# A minibinder against a Treponema Rrf2 family regulator

The starting design was a 77-residue minibinder that laid two helices against an Rrf2 family transcriptional regulator from Treponema.

Target sequence: MKVSSKFTVAVHTLLCIHRFGGERKVTSDFIAGSTGVNPVIIRRTLLSLKAAGLVKVAAGTGGAEIIAKPSSFTLFDIYKASGSLEENVFGFHEQPNPACPVGGNIHRILDSHLADAQKAFEKSLATVKFSELVKELEVAEKQKN

Starting binder: SKMVRLLEEGEKMIKEFVKYVKSKGIKISDDEVDELILNLDEAALKEFGDLDKANESEVLAFFKEKIKELKKEYLGQ

Co-folded model of the target and the binder:
Amino acid sequence: MKVSSKFTVAVHTLLCIHRFGGERKVTSDFIAGSTGVNPVIIRRTLLSLKAAGLVKVAAGTGGAEIIAKPSSFTLFDIYKASGSLEENVFGFHEQPNPACPVGGNIHRILDSHLADAQKAFEKSLATVKFSELVKELEVAEKQKN
Amino acid sequence: SKMVRLLEEGEKMIKEFVKYVKSKGIKISDDEVDELILNLDEAALKEFGDLDKANESEVLAFFKEKIKELKKEYLGQ
């Protein structure tokens, strides 16, 4: 089972808006071309980012704009905005047999460890500001040229 | 996914509506078409939440009602 790409699509979407917003209209079709993701998915992503207060999708301009300062939000903020927080990194099988000594105890012995791992994952994302990715893209772009 | 198919259907309905009103001599820019599509997506997500769990017939009926509202707005009907 694959970890959801909602988060990485959202990061890529924001980078496109930041990188190109001063030069052209940044539409869902433009972002779809960069991400290789269906434009419908990009429209859903833009609406999620809008609901989180990270972007506006302005009537009359036809494109998206970032409204939060890049230094004011983190990869964890983007993770939440993309709807990824509603899905734990680890799935759990639904019906362990309660009559089995292992099945009857598996949640009791495993749940706190999975919760700790989840918190560590989320904390790691919270240490990275979006402005750091903007800078890394600038460096990468300069080195390629 | 069911969400992607439903939103693609909504997009098709907007494009058909746009063709129809253009045939009546009404000008609609590409930016305005993109805006209509996004607004329909937003309305559906607000009304139904998770479209993968929504009743497809109800979502499609919702789209048809929104197109009817747009026809009234653009054609004065």

On binder helix 1, Met3, Val4 and Leu7 rested against target Arg44, Ile41 and Val40, respectively, while Glu8 hydrogen-bonded to target Asn38 and Glu11 formed a salt bridge with target Arg43. Helix 2 met that same arginine through Ile37, Leu38 and Asp41, with Asp31 and Glu42 pairing on either side with target Lys25 and Lys50. All structures and binding effects described here were computed, not measured.

## The contacts with target Val40 and Arg44

The L45E form of the binder was predicted to grip the target less tightly than the starting design. Leu45, on helix 2, had lain against target Arg44. The glutamate paired with target Lys6 instead, and binder Val4 lost touch with target Ile41. The new salt bridge apparently did not repay the lost packing, and the start remained the template, the best design so far and the base for the next mutant.

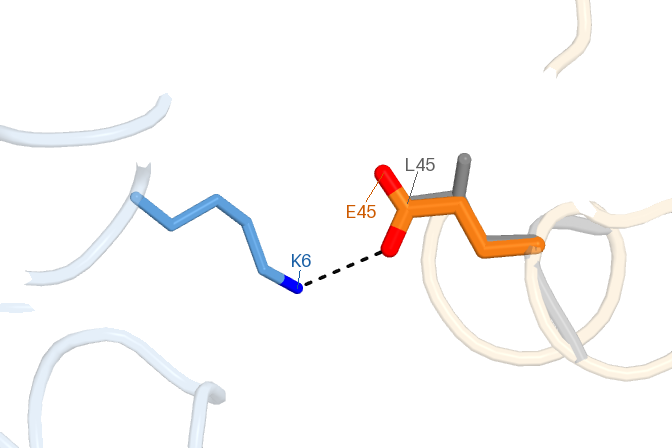
L45E near target Lys6, with the old binder laid onto the new pose, the old side chain gray, the new one orange and the target residue blue. In every panel, a dashed line is a polar contact in that particular model; only those that persist from model to model count as bonds in the text.

Next to the template, the L7V mutant was predicted to bind far worse. Leu7 had covered target Val40, and with valine there the binder could not be placed reliably. A shorter, beta-branched side chain may have fallen short of that surface, and valine also suits a helix less well.

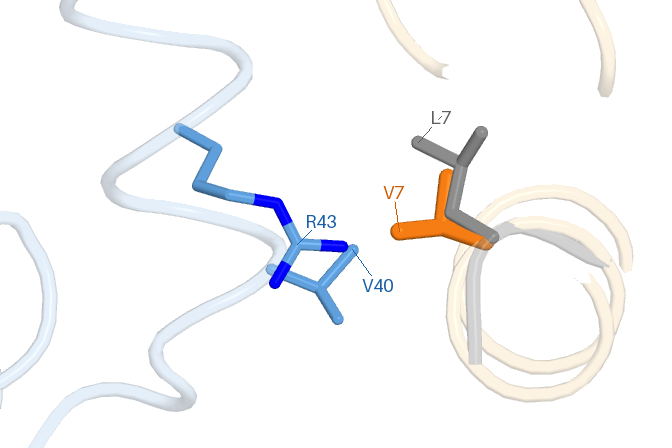
L7V laid onto the earlier pose, with target Val40 and Arg43.

The L7F mutant was expected to lose much of the template's affinity. It too lacked a dependable pose. Since a larger hydrophobic residue also fared badly, the contact with target Val40 probably depended on leucine's shape as well as its greasiness.

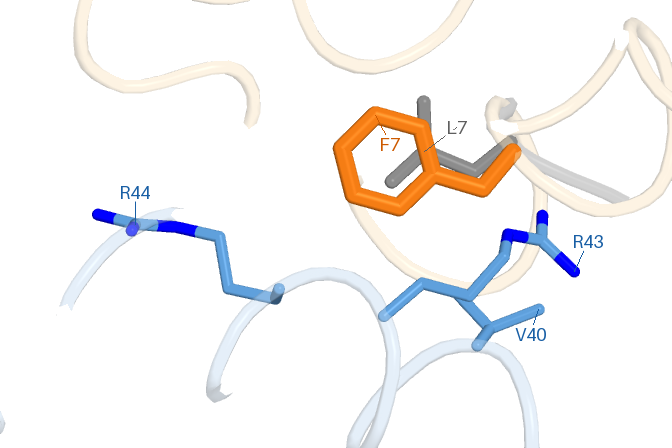
L7F laid onto the earlier pose, with target Val40, Arg43 and Arg44.

## Target Arg43 and the neighboring loops

As far as predicted binding went, E11A with D31H was highly detrimental. The swaps removed the carboxylates that had paired with target Arg43 and Lys25, respectively, and no convincing complex emerged. Lost charge pairing was a plausible cause, though the damage could not be assigned to either swap.

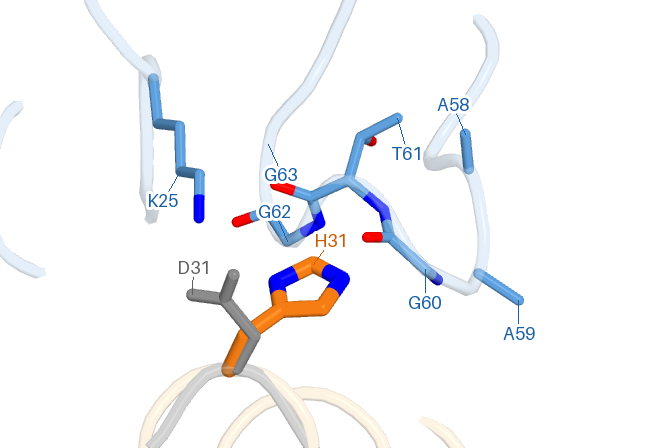
D31H laid onto the earlier pose, with target Lys25 and the loop from Ala58 to Gly63.

E8Y with D41T greatly weakened computed binding. A bulky tyrosine replaced the hydrogen-bond partner of target Asn38, and a neutral threonine replaced an acid paired with target Arg43. The pose became uncertain, and either change could have been responsible.

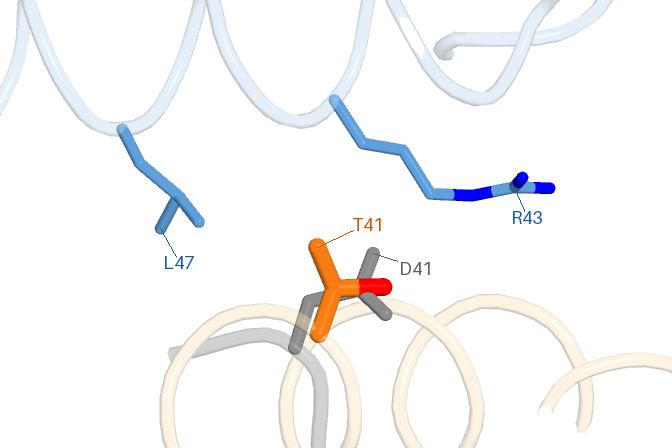
D41T with target Arg43 and Leu47.

The form carrying E35I and L38I was predicted to grip the target far more tightly, and it became the template. On helix 2, Glu35 had touched target Ala59, whereas Ile35 spread across target Val57, Ala58, Ala59 and Gly63. Ile38 kept the leucine's target partners, Arg43, Leu47 and Val57. On helix 1, Val4 moved from target Ile41 to Val40, Leu7 gained a backbone hydrogen bond with target Arg43, and Glu11 came close to the like charge of target Asp29. Fuller packing against the loop may have helped, but the two swaps were not tested separately.

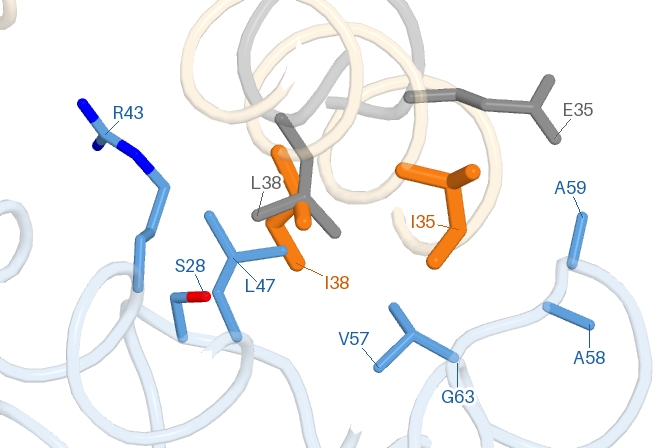
E35I and L38I with target Arg43, Leu47, Val57, Ala58, Ala59 and Gly63.

Next to this new template, the mutant with I38L and D41M bound about equally well in the prediction, and it was not carried forward. Leu38 touched the same residues as Ile38. Met41 lay against target Val40 and Arg43, giving up the salt bridge to that arginine, while binder Asp34 gained one. Binder Val4 and Leu45 lost their packing, and Leu7 its backbone hydrogen bond. The gains and losses may have cancelled, with one acid standing in for another.

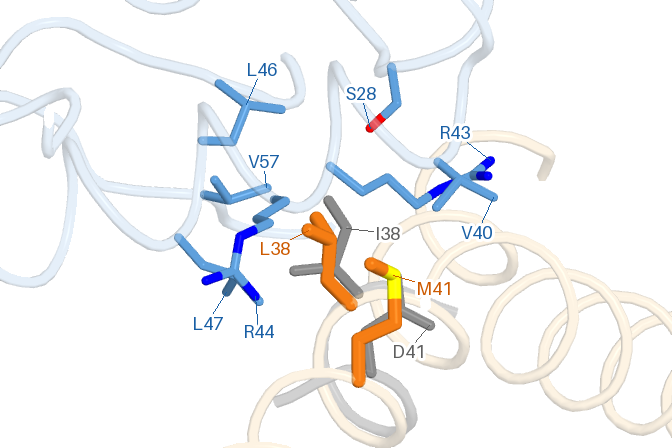
I38L and D41M with target Val40, Arg43, Leu47 and Val57.

The D34E mutant was expected to lose affinity. Asp34, on helix 2, had nestled against target Thr27 and Ser28, hydrogen-bonding to the serine's backbone and side chain. Glutamate preserved those bonds but lost the packing on the serine. With the charge unchanged, the extra methylene seemed to spoil a close fit.

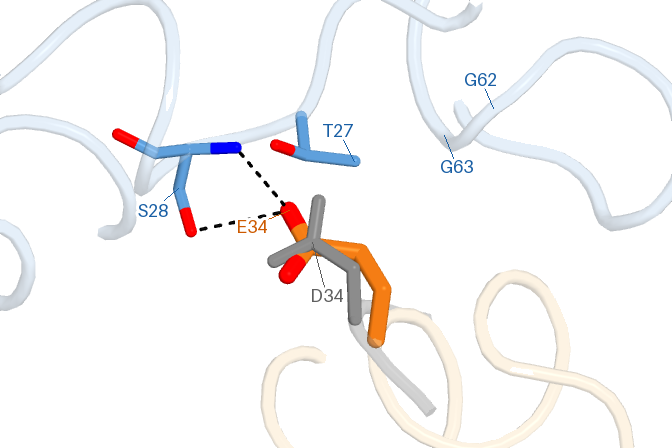
D34E with target Thr27, Ser28, Gly62 and Gly63.

## The flanks, from target Arg44 to Lys25

For modelled binding, M3D with L45Q was severely detrimental. Binder Met3 and Leu45 had both leaned on target Arg44, and their polar replacements left no trustworthy pose. An arginine offers a hydrocarbon stem as well as a charge, and this one may have preferred nonpolar company.

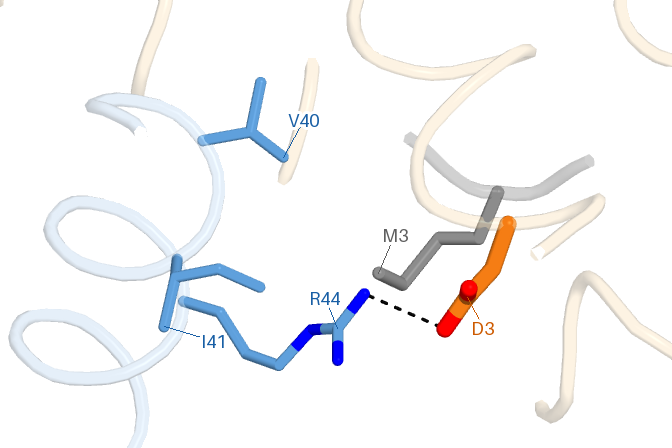
M3D with target Val40, Ile41 and Arg44.

L7P with L45Y sharply weakened predicted binding. The leucines had contacted target Val40 and Arg44, and the mutant could not be positioned with confidence. Proline lacks the amide hydrogen that a helix needs and may have distorted helix 1, though the bulky tyrosine could also have contributed.

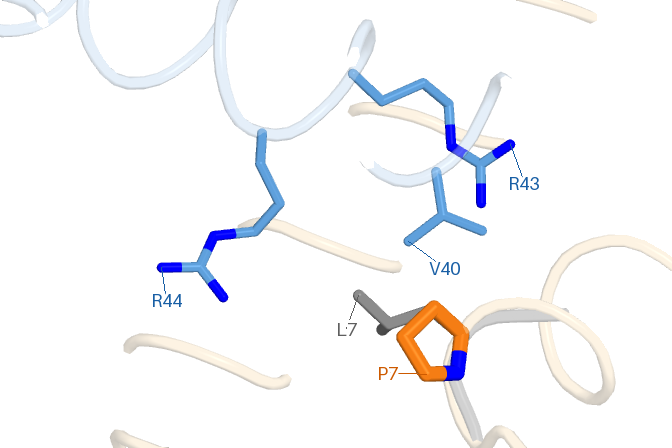
L7P laid onto the earlier pose, with target Val40, Arg43 and Arg44.

The D31A form was predicted to hold the target more tightly, and it became the template. Ala31 still sat against target Lys25 and Gly62, but without the aspartate's salt bridge to the lysine or its hydrogen bond to the backbone of target Gly60. The contacts alone did not explain the gain. Perhaps those bonds had not repaid the cost of stripping water from a carboxylate, or alanine steadied helix 2.

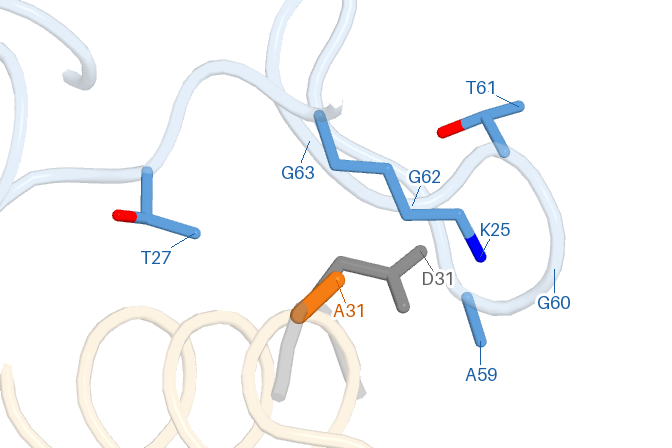
D31A with target Lys25, Thr27 and the loop from Ala59 to Gly63.

## The face of the target helix

Compared with the template, now carrying Ala31, the mutant with V4F and E42D was computed to bind far worse. Val4 had touched target Val40, and the phenylalanine reached target Asn38 and Ile41 as well. The shorter Asp42 stayed on target Leu47 but no longer paired with target Lys50. The lost salt bridge, an awkward fit of the ring, or both could have accounted for the drop.

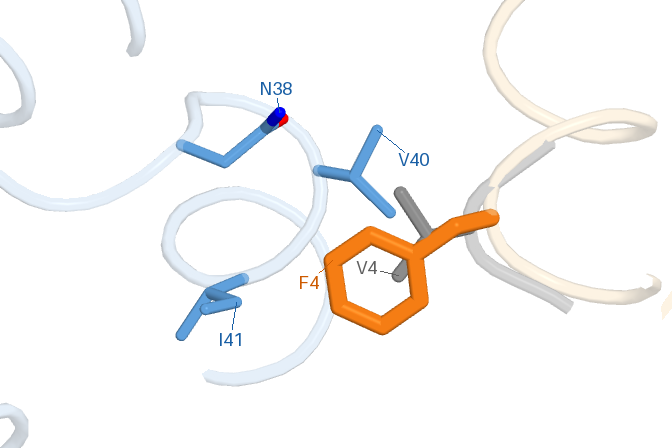
V4F with target Asn38, Val40 and Ile41.

The mutant with L7D and I37Y was expected to lose a great deal of affinity. Asp7 remained beside target Val40 and traded packing on target Arg44 for a salt bridge, losing the backbone hydrogen bond with target Arg43. Tyr37 lay against Arg43 as the isoleucine had, while binder Val4 and Asp41 lost packing contacts. A charge beside a nonpolar valine was plausibly costly, although the tyrosine's share was unknown.

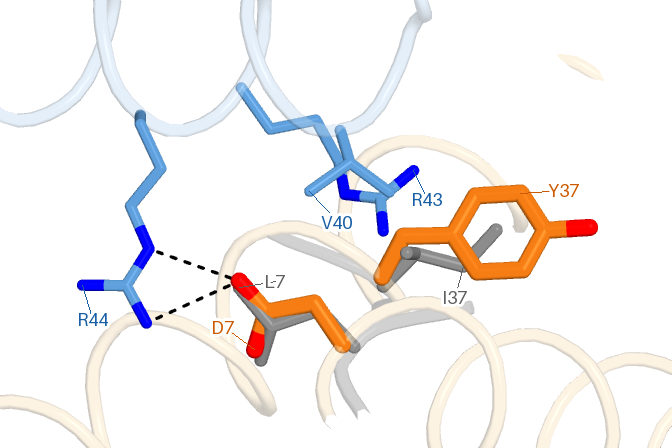
L7D and I37Y with target Val40, Arg43 and Arg44.

## The target loops and the adjoining hydrophobic patch

In terms of predicted binding, E8S with I35N was beneficial, and the pair entered the template. Ser8 gave up the hydrogen bond to target Asn38 and only grazed target Val40. Asn35 kept contact with target Ala58, released Val57 and Ala59, and hydrogen-bonded to the backbone of target Gly60. Binder Asp34 gained a salt bridge to target Arg43 and Ile38 reached target Ala58, while binder Asp41 lost its packing on the arginine but stayed paired with it. An amide suits the exposed backbone of a glycine-rich loop, which offered one explanation, but neither swap was isolated.

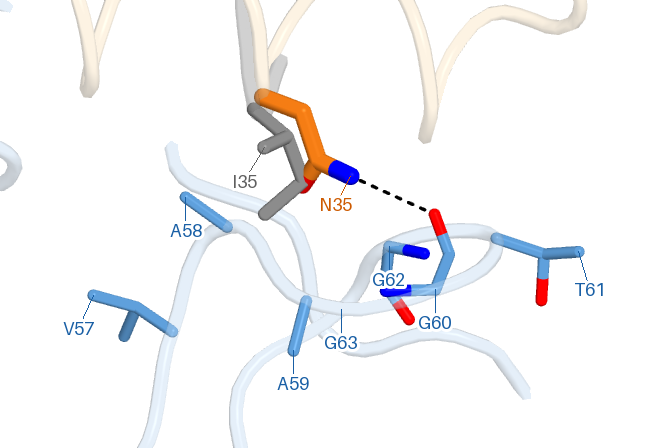
I35N with the target loop from Val57 to Gly63.

D34Q drastically weakened modelled binding. Asp34 had been linking target Ser28 and Arg43 through hydrogen bonds and a salt bridge, and glutamine gave no reliable complex. Like the earlier glutamate it was longer, and it also lacked the charge, suggesting that this site needed a short acid.

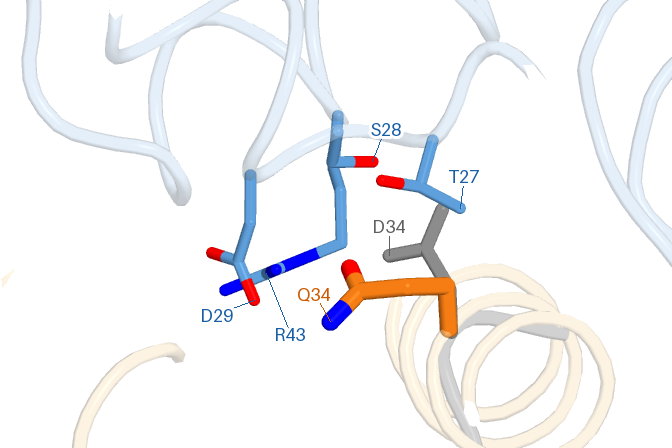
D34Q laid onto the earlier pose, with target Thr27, Ser28, Asp29 and Arg43.

The I38W form was predicted to grip far less tightly. Ile38 had fitted among target Arg43, Leu47, Val57 and Ala58, and with tryptophan the binder's placement became uncertain. A site that accommodated both leucine and isoleucine probably had no room for an indole ring.

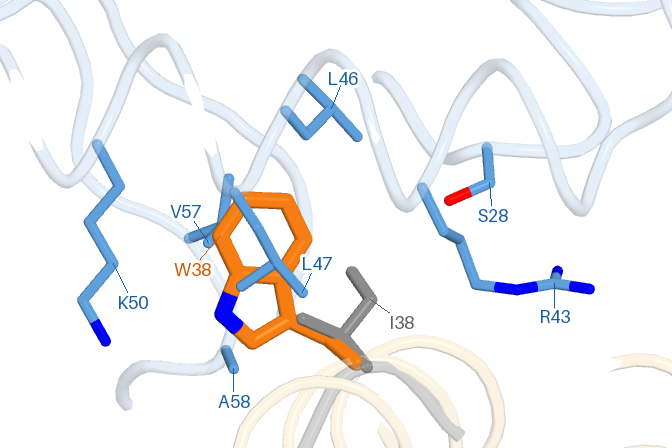
I38W laid onto the earlier pose, with target Arg43, Leu47, Val57 and Ala58.

Set beside the template, the mutant with L7T and A31N was computed to bind far worse. It put polar groups where Leu7 had met target Val40 and Ala31 had met target Lys25 and Gly62, and it yielded no credible pose. The result agreed with the other replacements of Leu7, though Asn31 may have added to the loss.

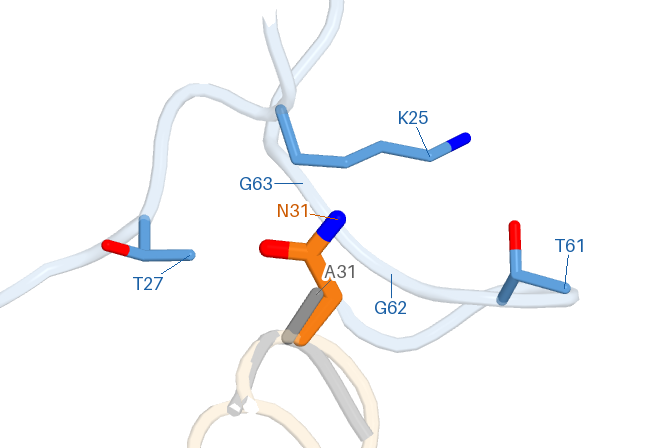
A31N laid onto the earlier pose, with target Lys25, Thr27, Thr61, Gly62 and Gly63.

## The interface as a whole

The best design overall differed from the start by E8S, D31A, E35N and L38I. It was predicted to bind far better than the start, and its interface was modelled with confidence.

Final binder: SKMVRLLSEGEKMIKEFVKYVKSKGIKISDAEVDNLIINLDEAALKEFGDLDKANESEVLAFFKEKIKELKKEYLGQ

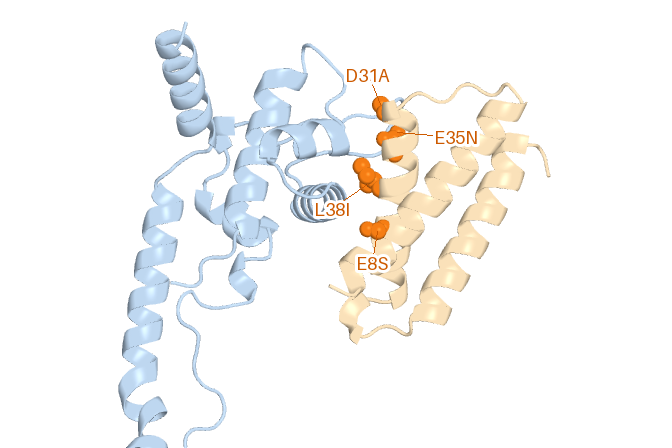
The whole final complex, with the target pale blue, the binder pale orange and the side chains that differ from the start as orange spheres.

The predictions favored a binder anchored by closely fitting side chains: leucine at position 7 against target Val40, aspartate at 34 between target Ser28 and Arg43, and isoleucine or perhaps leucine at 38 against target Leu47 and Val57. Single swaps also supported leucine over glutamate at 45, beside target Arg44, and alanine over aspartate at 31, beside target Lys25.

Less firmly, since the evidence came from paired swaps, they favored methionine at binder position 3, valine at 4, serine at 8 and asparagine at 35, facing the loop backbone. They likewise favored keeping Ile37 and acidic partners around target Arg43, and Glu42 within reach of target Lys50. They argued against resizing Leu7 or making it polar, lengthening Asp34, placing a large ring at 38, and trading nonpolar packing around target Arg44 for a new salt bridge.